Interviewer: What surface does this minibinder cover on its target, an AlpA family transcriptional regulator from Pseudomonas?

The target sequence is: MSKANIPVSPRARIRFDAACELLGVSRSTLTRKIAADKTFPRPIKEGTTRQAPVYFVQSEIEAWVQAQMDARSVA

The 89-residue starting binder is: GPNELRIFTFEFAGHEIPLEGTEAEIADYKEIQEKMKPIAEEVKGSPKLIAAALEMVRNLKEILEYLSPEEIVANVREHINEVKAEMAQ

Backbone model:
Amino acid sequence: MSKANIPVSPRARIRFDAACELLGVSRSTLTRKIAADKTFPRPIKEGTTRQAPVYFVQSEIEAWVQAQMDARSVA
Amino acid sequence: GPNELRIFTFEFAGHEIPLEGTEAEIADYKEIQEKMKPIAEEVKGSPKLIAAALEMVRNLKEILEYLSPEEIVANVREHINEVKAEMAQ
Repeated sequence: MSKANIPVSPRARIRFDAACELLGVSRSTLTRKIAADKTFPRPIKEGTTRQAPVYFVQSEIEAWVQAQMDARSVA
Repeated sequence: GPNELRIFTFEFAGHEIPLEGTEAEIADYKEIQEKMKPIAEEVKGSPKLIAAALEMVRNLKEILEYLSPEEIVANVREHINEVKAEMAQ
């Protein structure tokens, strides 16, 4: 849910490593999740080159985590 | 043409994985295959570690949307190390 003291905007774009930290997973685990789980938020690529930075939207990741938690709580 | 999909046979540790790709994607597969050779030598003789690497190889077309060849090879190495740690427990 929302937090009173978020130091970065919930709509902030975060890099791959920051997404790993947010989710508490290794880079290889996140990579495998992206490939296997089509419900996981798709990152944004800023440009058409291979070197273009790739970002996630922090609030999309947080919403995805919340949705997973909500789905589990009924079991 | 450069947008035409072709099949590249990716070789890893004696295994062959067919991967579909455009000309540019196949160039990336070739780079990854070359850079994974040290990993292939490291995991030779371990079916479990080979399978762990092949899991990522089978998904290279999708993973390339987000990661460079260098980042992918680093990810494979990290996954191999995680599986090794699990095997030691």

Designer: It covers a helical stretch of the target from Arg27 to Ala35, along with Phe16 and loop residues such as Pro43 and Arg50. That surface mixes positive charges, small hydroxyl groups and nonpolar patches, and the binder meets it mainly with its second and third helices. All the structures and binding outcomes here are computer predictions, not measurements. Each mutant is compared with the template, meaning the best design so far.

Interviewer: In the binder's third helix, what does Glu78 to Gln do?

Designer: It is expected to hurt. Glu78 forms a salt bridge with target Arg27 and hydrogen bonds to Ser28 and to the backbone of both. Glutamine has a similar shape but no charge, so losing the salt bridge may be the cost. The mutant cannot be placed reliably on the target, which leaves its contacts unknown.

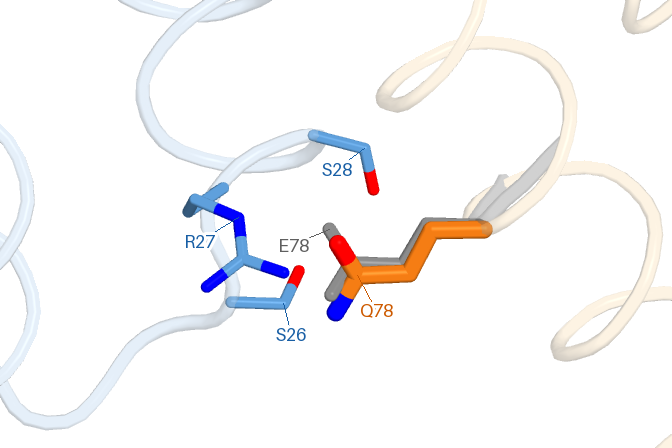
Glu78 to Gln is overlaid on the template's pose, with the old side chain gray, the new one orange, and target Ser26, Arg27 and Ser28 blue. In every panel, a dashed line is a polar contact in that particular model; the description keeps to bonds found in a majority of the models.

Interviewer: What about Asn75 to Asp, a turn earlier?

Designer: That is expected to help, and it becomes the template. Asn75 rests against target Arg27 and hydrogen bonds to Thr31 and the Ser28 backbone. Aspartate keeps the Thr31 bond and adds a salt bridge to Arg27, plausibly the source of the gain. Meanwhile binder Glu78 gives up its own bridge to that arginine, and binder Tyr66 loses a hydrogen bond to target Arg42.

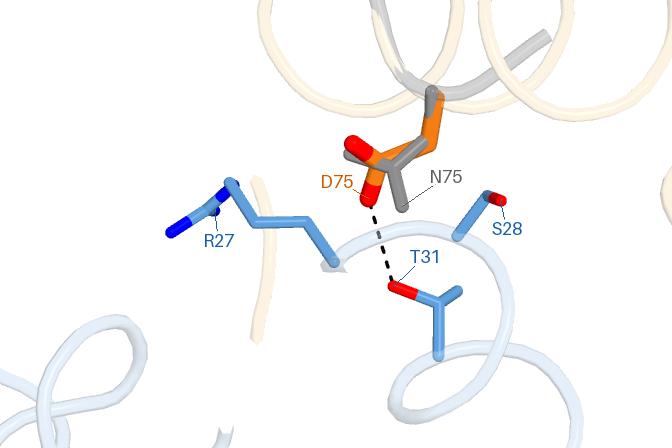
Asn75 to Asp is shown with target Arg27, Ser28 and Thr31.

Interviewer: How does Glu62 to Ile fare in the second helix?

Designer: The prediction is that it hurts. In this template, Glu62 makes salt bridges with target Lys38 and Arg42. Isoleucine lies against target Ile34 and Ala35 instead, and several neighboring contacts shift. The nonpolar contact apparently does not repay the lost charge pairing.

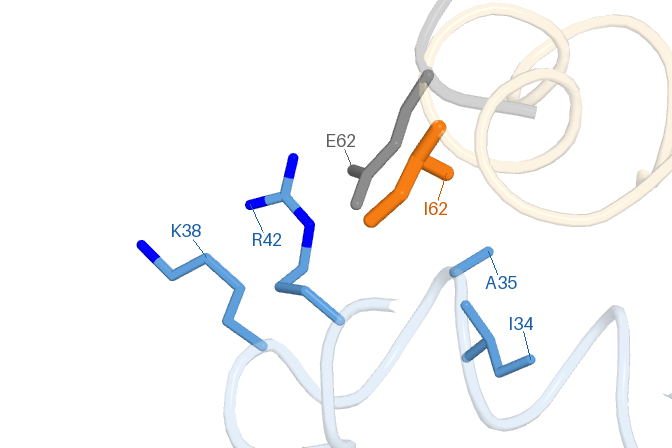
Glu62 to Ile appears among target Ile34, Ala35, Lys38 and Arg42.

Interviewer: And His79 to Gln, in the third helix?

Designer: This mutation is expected to hurt badly. His79 sits against target Arg32, and the mutant has no dependable bound arrangement. A flat ring may support the arginine in a way that a flexible amide cannot, though that is only an inference.

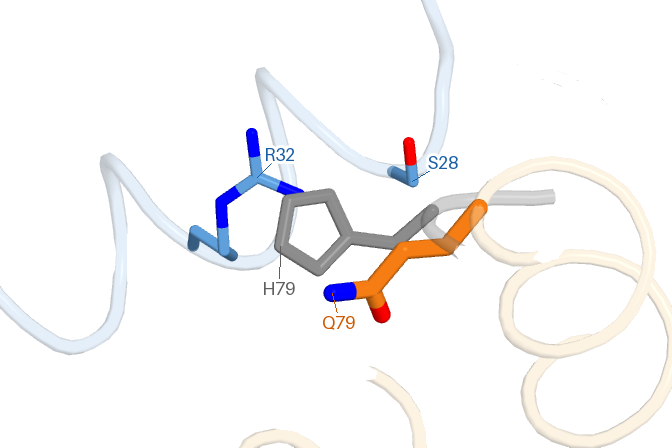
His79 to Gln is drawn beside target Ser28 and Arg32.

Interviewer: What happens with Asp75 to Thr?

Designer: Threonine is predicted to hurt. It still touches target Arg27 and Ser28, but lacks aspartate's salt bridge to Arg27 and hydrogen bond to Thr31. Binder Glu62 also loses its bridge to target Arg42. Simply occupying the space seems insufficient.

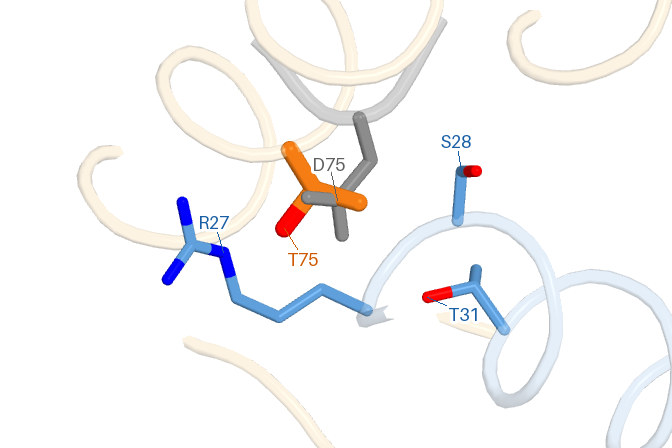
Asp75 to Thr is shown near target Arg27, Ser28 and Thr31.

Interviewer: Glu65 to Lys reverses a charge in the second helix. What follows?

Designer: It is expected to help, so Lys65 joins Asp75 in the template. Glu65 has a backbone hydrogen bond with target Lys45, whereas lysine only grazes that residue. These contacts do not explain the gain. A longer-range electrostatic effect is possible, perhaps involving the binder's own acidic residues.

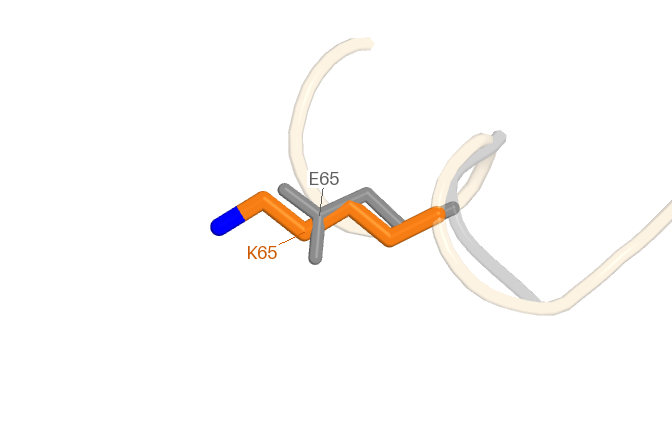
Glu65 to Lys is shown with no target residue close enough to draw.

Interviewer: With Lys65 in place, what does Asp75 to Asn do?

Designer: It is expected to make little difference, and Asp75 stays. Asparagine loses the salt bridge to target Arg27 but hydrogen bonds to Thr31 and the Ser28 backbone. Aspartate's earlier advantage is not evident here, so the value of its charge seems to depend on the rest of the binder.

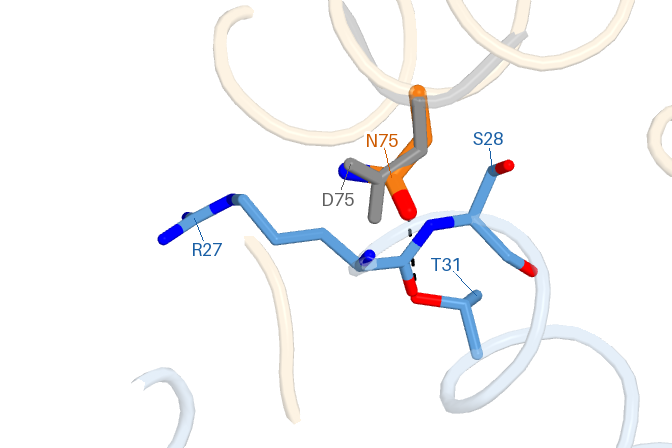
Asp75 to Asn appears with target Arg27, Ser28 and Thr31.

Interviewer: How about Glu78 to Met?

Designer: Predicted binding is about the same, and the template keeps glutamate. Methionine gives up the hydrogen bonds to target Arg27 and Ser28 but lies against both residues. New contacts also appear elsewhere, including binder Ile63 with target Ile34, so packing may offset the lost bonds.

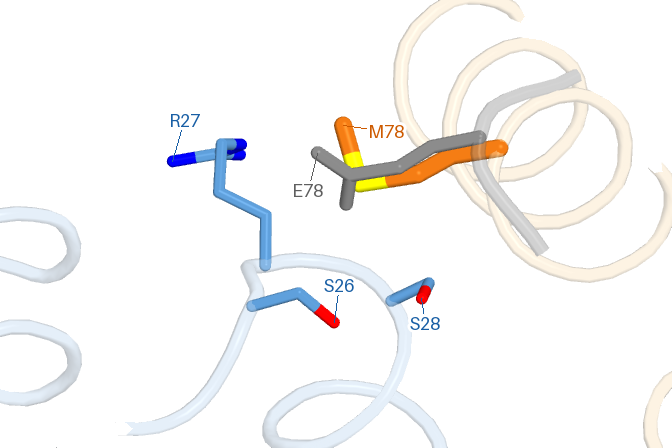
Glu78 to Met is drawn with target Ser26, Arg27 and Ser28.

Interviewer: And Glu78 to Lys?

Designer: Lysine is expected to hurt a great deal. It loses glutamate's hydrogen bonds and scarcely reaches target Arg27 and Ser28, offering little of methionine's packing. It also brings a positive charge toward an arginine, so repulsion probably adds to the penalty.

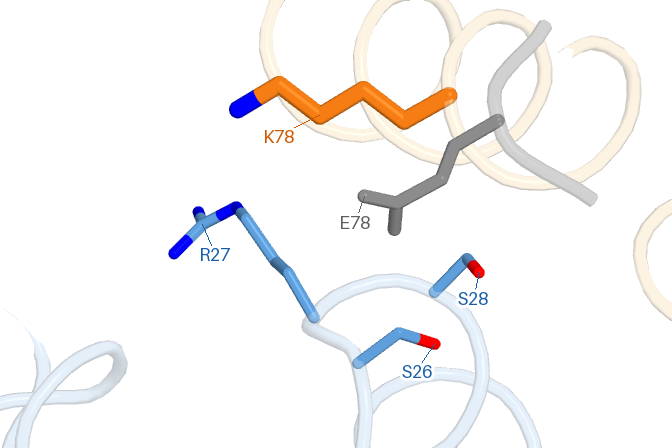
Glu78 to Lys is shown beside target Ser26, Arg27 and Ser28.

Interviewer: Back in the second helix, what comes of Lys65 to Asp?

Designer: That is predicted to hurt severely. Aspartate makes a backbone hydrogen bond with target Lys45, which the binder's lysine hardly touches, so again the contacts do not account for the result. Both acidic residues rank below lysine here, suggesting that charge matters more than this bond.

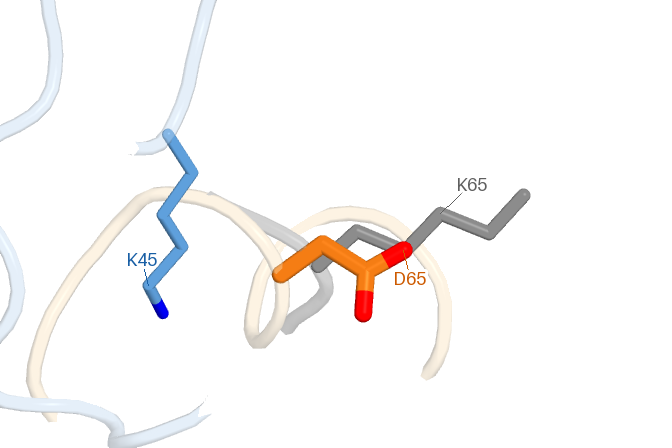
Lys65 to Asp appears next to target Lys45.

Interviewer: What does the neighboring mutation, Tyr66 to Phe, do?

Designer: Removing the hydroxyl is expected to hurt. Tyr66 rests on target Ile34 and Pro43. Phenylalanine keeps both and adds Phe16 and Thr31, while binder Leu67 loses its contact with target Phe16. The ring may settle differently at its neighbor's expense, so touching more residues need not mean a better fit.

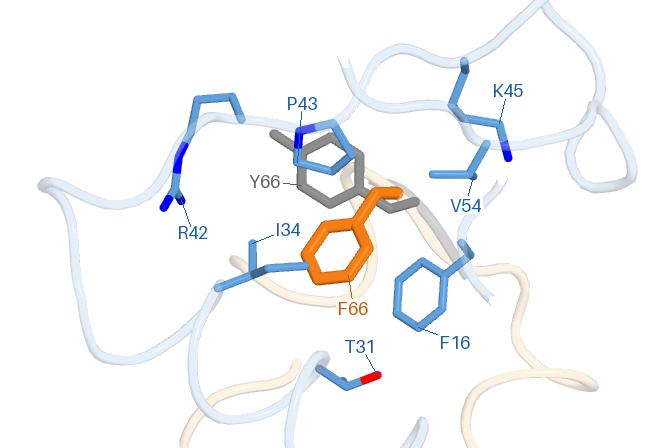
Tyr66 to Phe is shown among target residues including Phe16, Thr31, Ile34 and Pro43.

Interviewer: Where does Asp75 to Ile land?

Designer: It is expected to hurt. Isoleucine touches target Phe16 as well as Arg27 and Ser28, but forms neither the salt bridge nor the Thr31 hydrogen bond. Binder Glu78 regains its bridge to Arg27 without rescuing the mutant. Aspartate and asparagine both bond to Thr31, while threonine and isoleucine do not, which suggests that this bond matters.

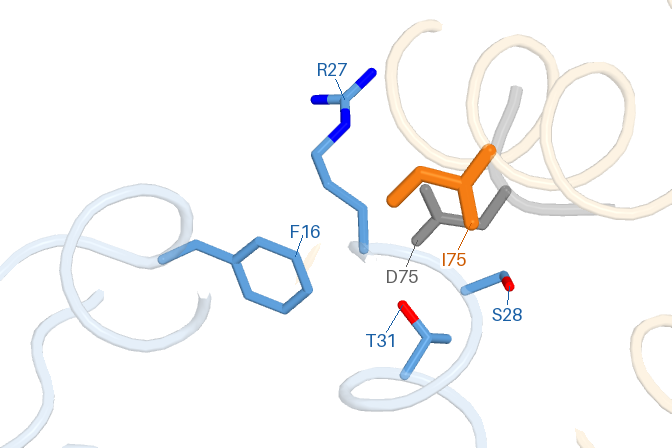
Asp75 to Ile is drawn with target Phe16, Arg27, Ser28 and Thr31.

Interviewer: What does Glu78 to Gln do on the current template?

Designer: This time it is expected neither to help nor to hurt, and Glu78 remains. Glutamine stays against target Ser28 and bonds to its backbone, though the other hydrogen bonds go. Unlike in the starting design, Glu78 here has no salt bridge with target Arg27 to lose, which may be why its charge is now dispensable.

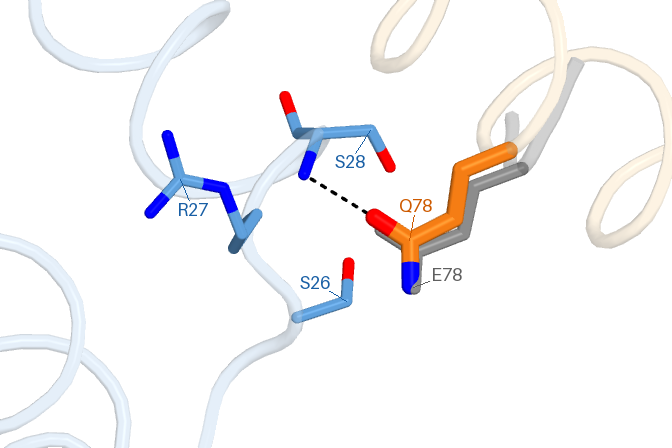
Glu78 to Gln appears near target Ser26, Arg27 and Ser28.

Interviewer: What about Glu62 to Asp?

Designer: Shortening this side chain is predicted to hurt. Glu62 forms a salt bridge with target Arg42, whereas aspartate merely brushes Lys38. With the same charge but one carbon fewer, it probably falls short. Taken with the isoleucine mutant, this suggests that the position needs both charge and reach.

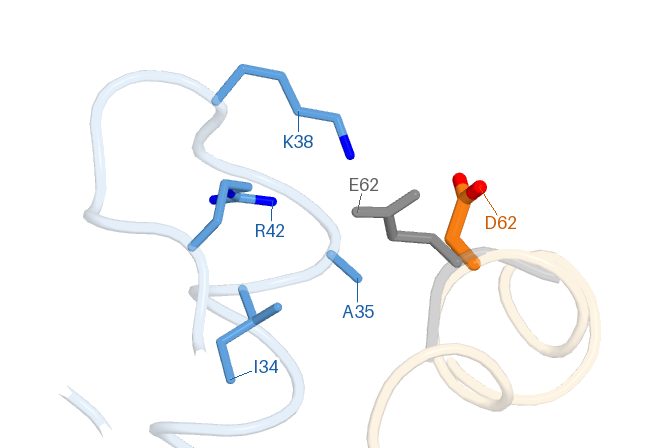
Glu62 to Asp is shown with target Ile34, Ala35, Lys38 and Arg42.

Interviewer: And Lys48 to Ile, earlier in the second helix?

Designer: No real change is expected, so the template retains lysine. Neither side chain makes lasting contact with the target, which fits a position that contributes little to the interface.

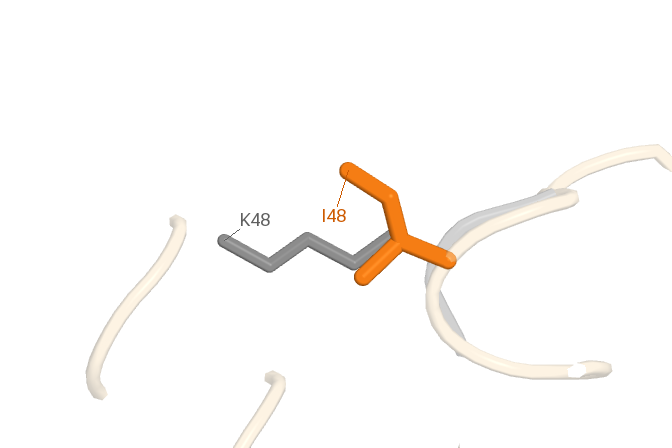
Lys48 to Ile appears with no target residue near enough to include.

Interviewer: How does Asn59 to Gly fare, in the same helix?

Designer: Glycine is expected to help, and it is carried forward with Lys65 and Asp75. Asn59 lies against target Ala35, while glycine makes only faint contact there. Removing the side chain might relieve crowding or avoid burying a polar amide. Glycine usually destabilizes helices, however, and the contacts alone do not settle the reason.

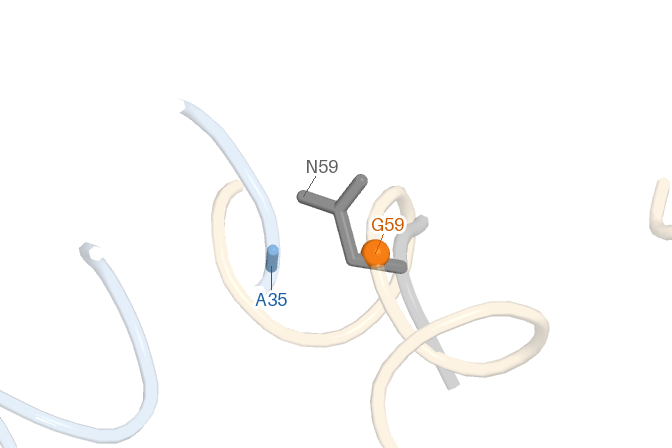
Asn59 to Gly is drawn beside target Ala35.

Interviewer: What happens with Tyr66 to Pro?

Designer: Proline is expected to hurt greatly. In this template, Tyr66 contacts target Ile34 and Pro43 and has a backbone hydrogen bond with Lys45. Proline keeps Pro43 and picks up Phe16 and Val54, but loses Ile34 and that bond. Farther away, binder Glu55 and Met56 lose their contacts with target Arg32. Besides lacking the aromatic ring, proline may distort the end of the helix.

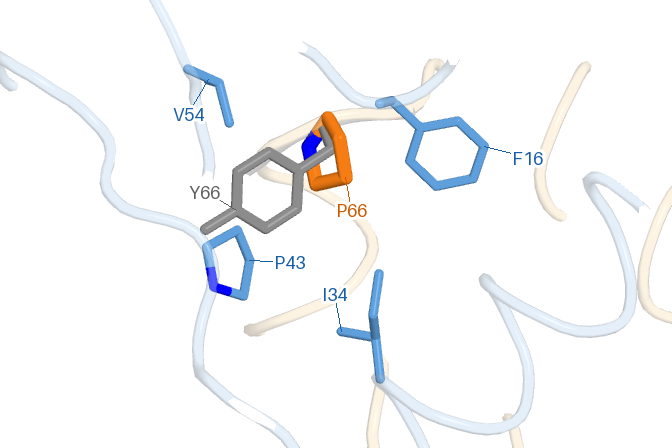
Tyr66 to Pro is shown with the old binder overlaid on the new pose, near target Phe16, Ile34, Pro43 and Val54.

Interviewer: And Tyr66 to Ile?

Designer: It too is predicted to hurt sharply. No trustworthy placement emerges for this mutant, so its contacts cannot be compared with tyrosine's. A shorter, branched side chain presumably cannot span target Ile34 and Pro43 as the ring does, consistent with the smaller penalty for phenylalanine.

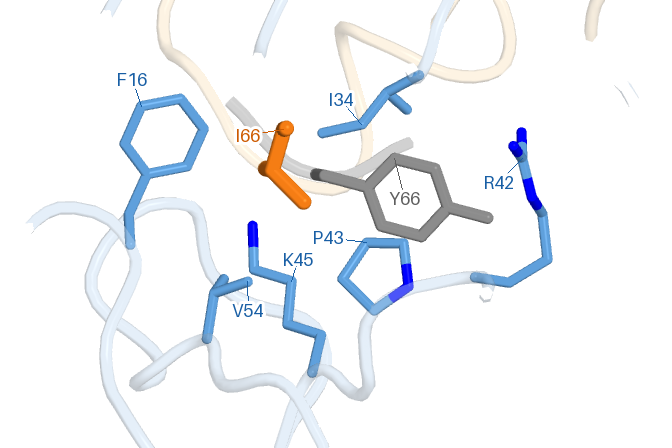
Tyr66 to Ile appears among target residues including Phe16, Ile34, Pro43 and Lys45.

Interviewer: Which design comes out best overall?

Designer: The one combining Asn59 to Gly, Glu65 to Lys and Asn75 to Asp. Its predicted binding is far better than the starting design's, and its interface is modelled with confidence.

Its sequence is: GPNELRIFTFEFAGHEIPLEGTEAEIADYKEIQEKMKPIAEEVKGSPKLIAAALEMVRGLKEILKYLSPEEIVADVREHINEVKAEMAQ

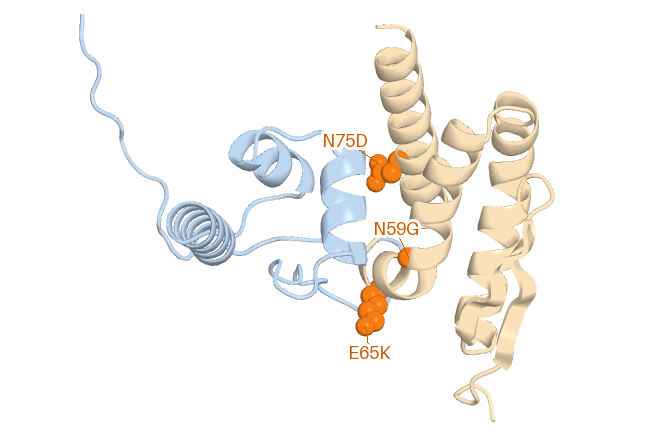
The whole final complex shows the target in pale blue and the binder in pale orange, with side chains that differ from the start as orange spheres.

Interviewer: So what does this target want from a binder?

Designer: The predictions favor a nonpolar center bordered by acidic and hydrogen-bonding groups. On the binder, they favor tyrosine at 66 against target Ile34 and Pro43, histidine at 79 against Arg32, and glutamate at 62, long enough to reach Arg42. Position 75 does best with aspartate or, once Lys65 is present, asparagine, both of which hydrogen bond to target Thr31. Position 78 accepts glutamate, glutamine or methionine when Asp75 and Lys65 are in place. Lysine at 65 and glycine at 59 are also favored, for less certain reasons.

Binder Met56, Ile63 and Leu67 complete the modelled packing around target Thr31. Toward the edges, binder Asp28 and Glu31 pair with target Arg50, binder Glu55 pairs with target Arg32, and binder Glu82 bonds to target Ser26 and Ser28, although no mutant tests these positions.

The predictions argue most strongly against proline or isoleucine at 66, glutamine at 79, lysine at 78 and aspartate at 65. They also disfavor phenylalanine at 66, a shorter or nonpolar side chain at 62, and threonine or isoleucine at 75, where packing alone does not appear to replace a well-placed polar bond.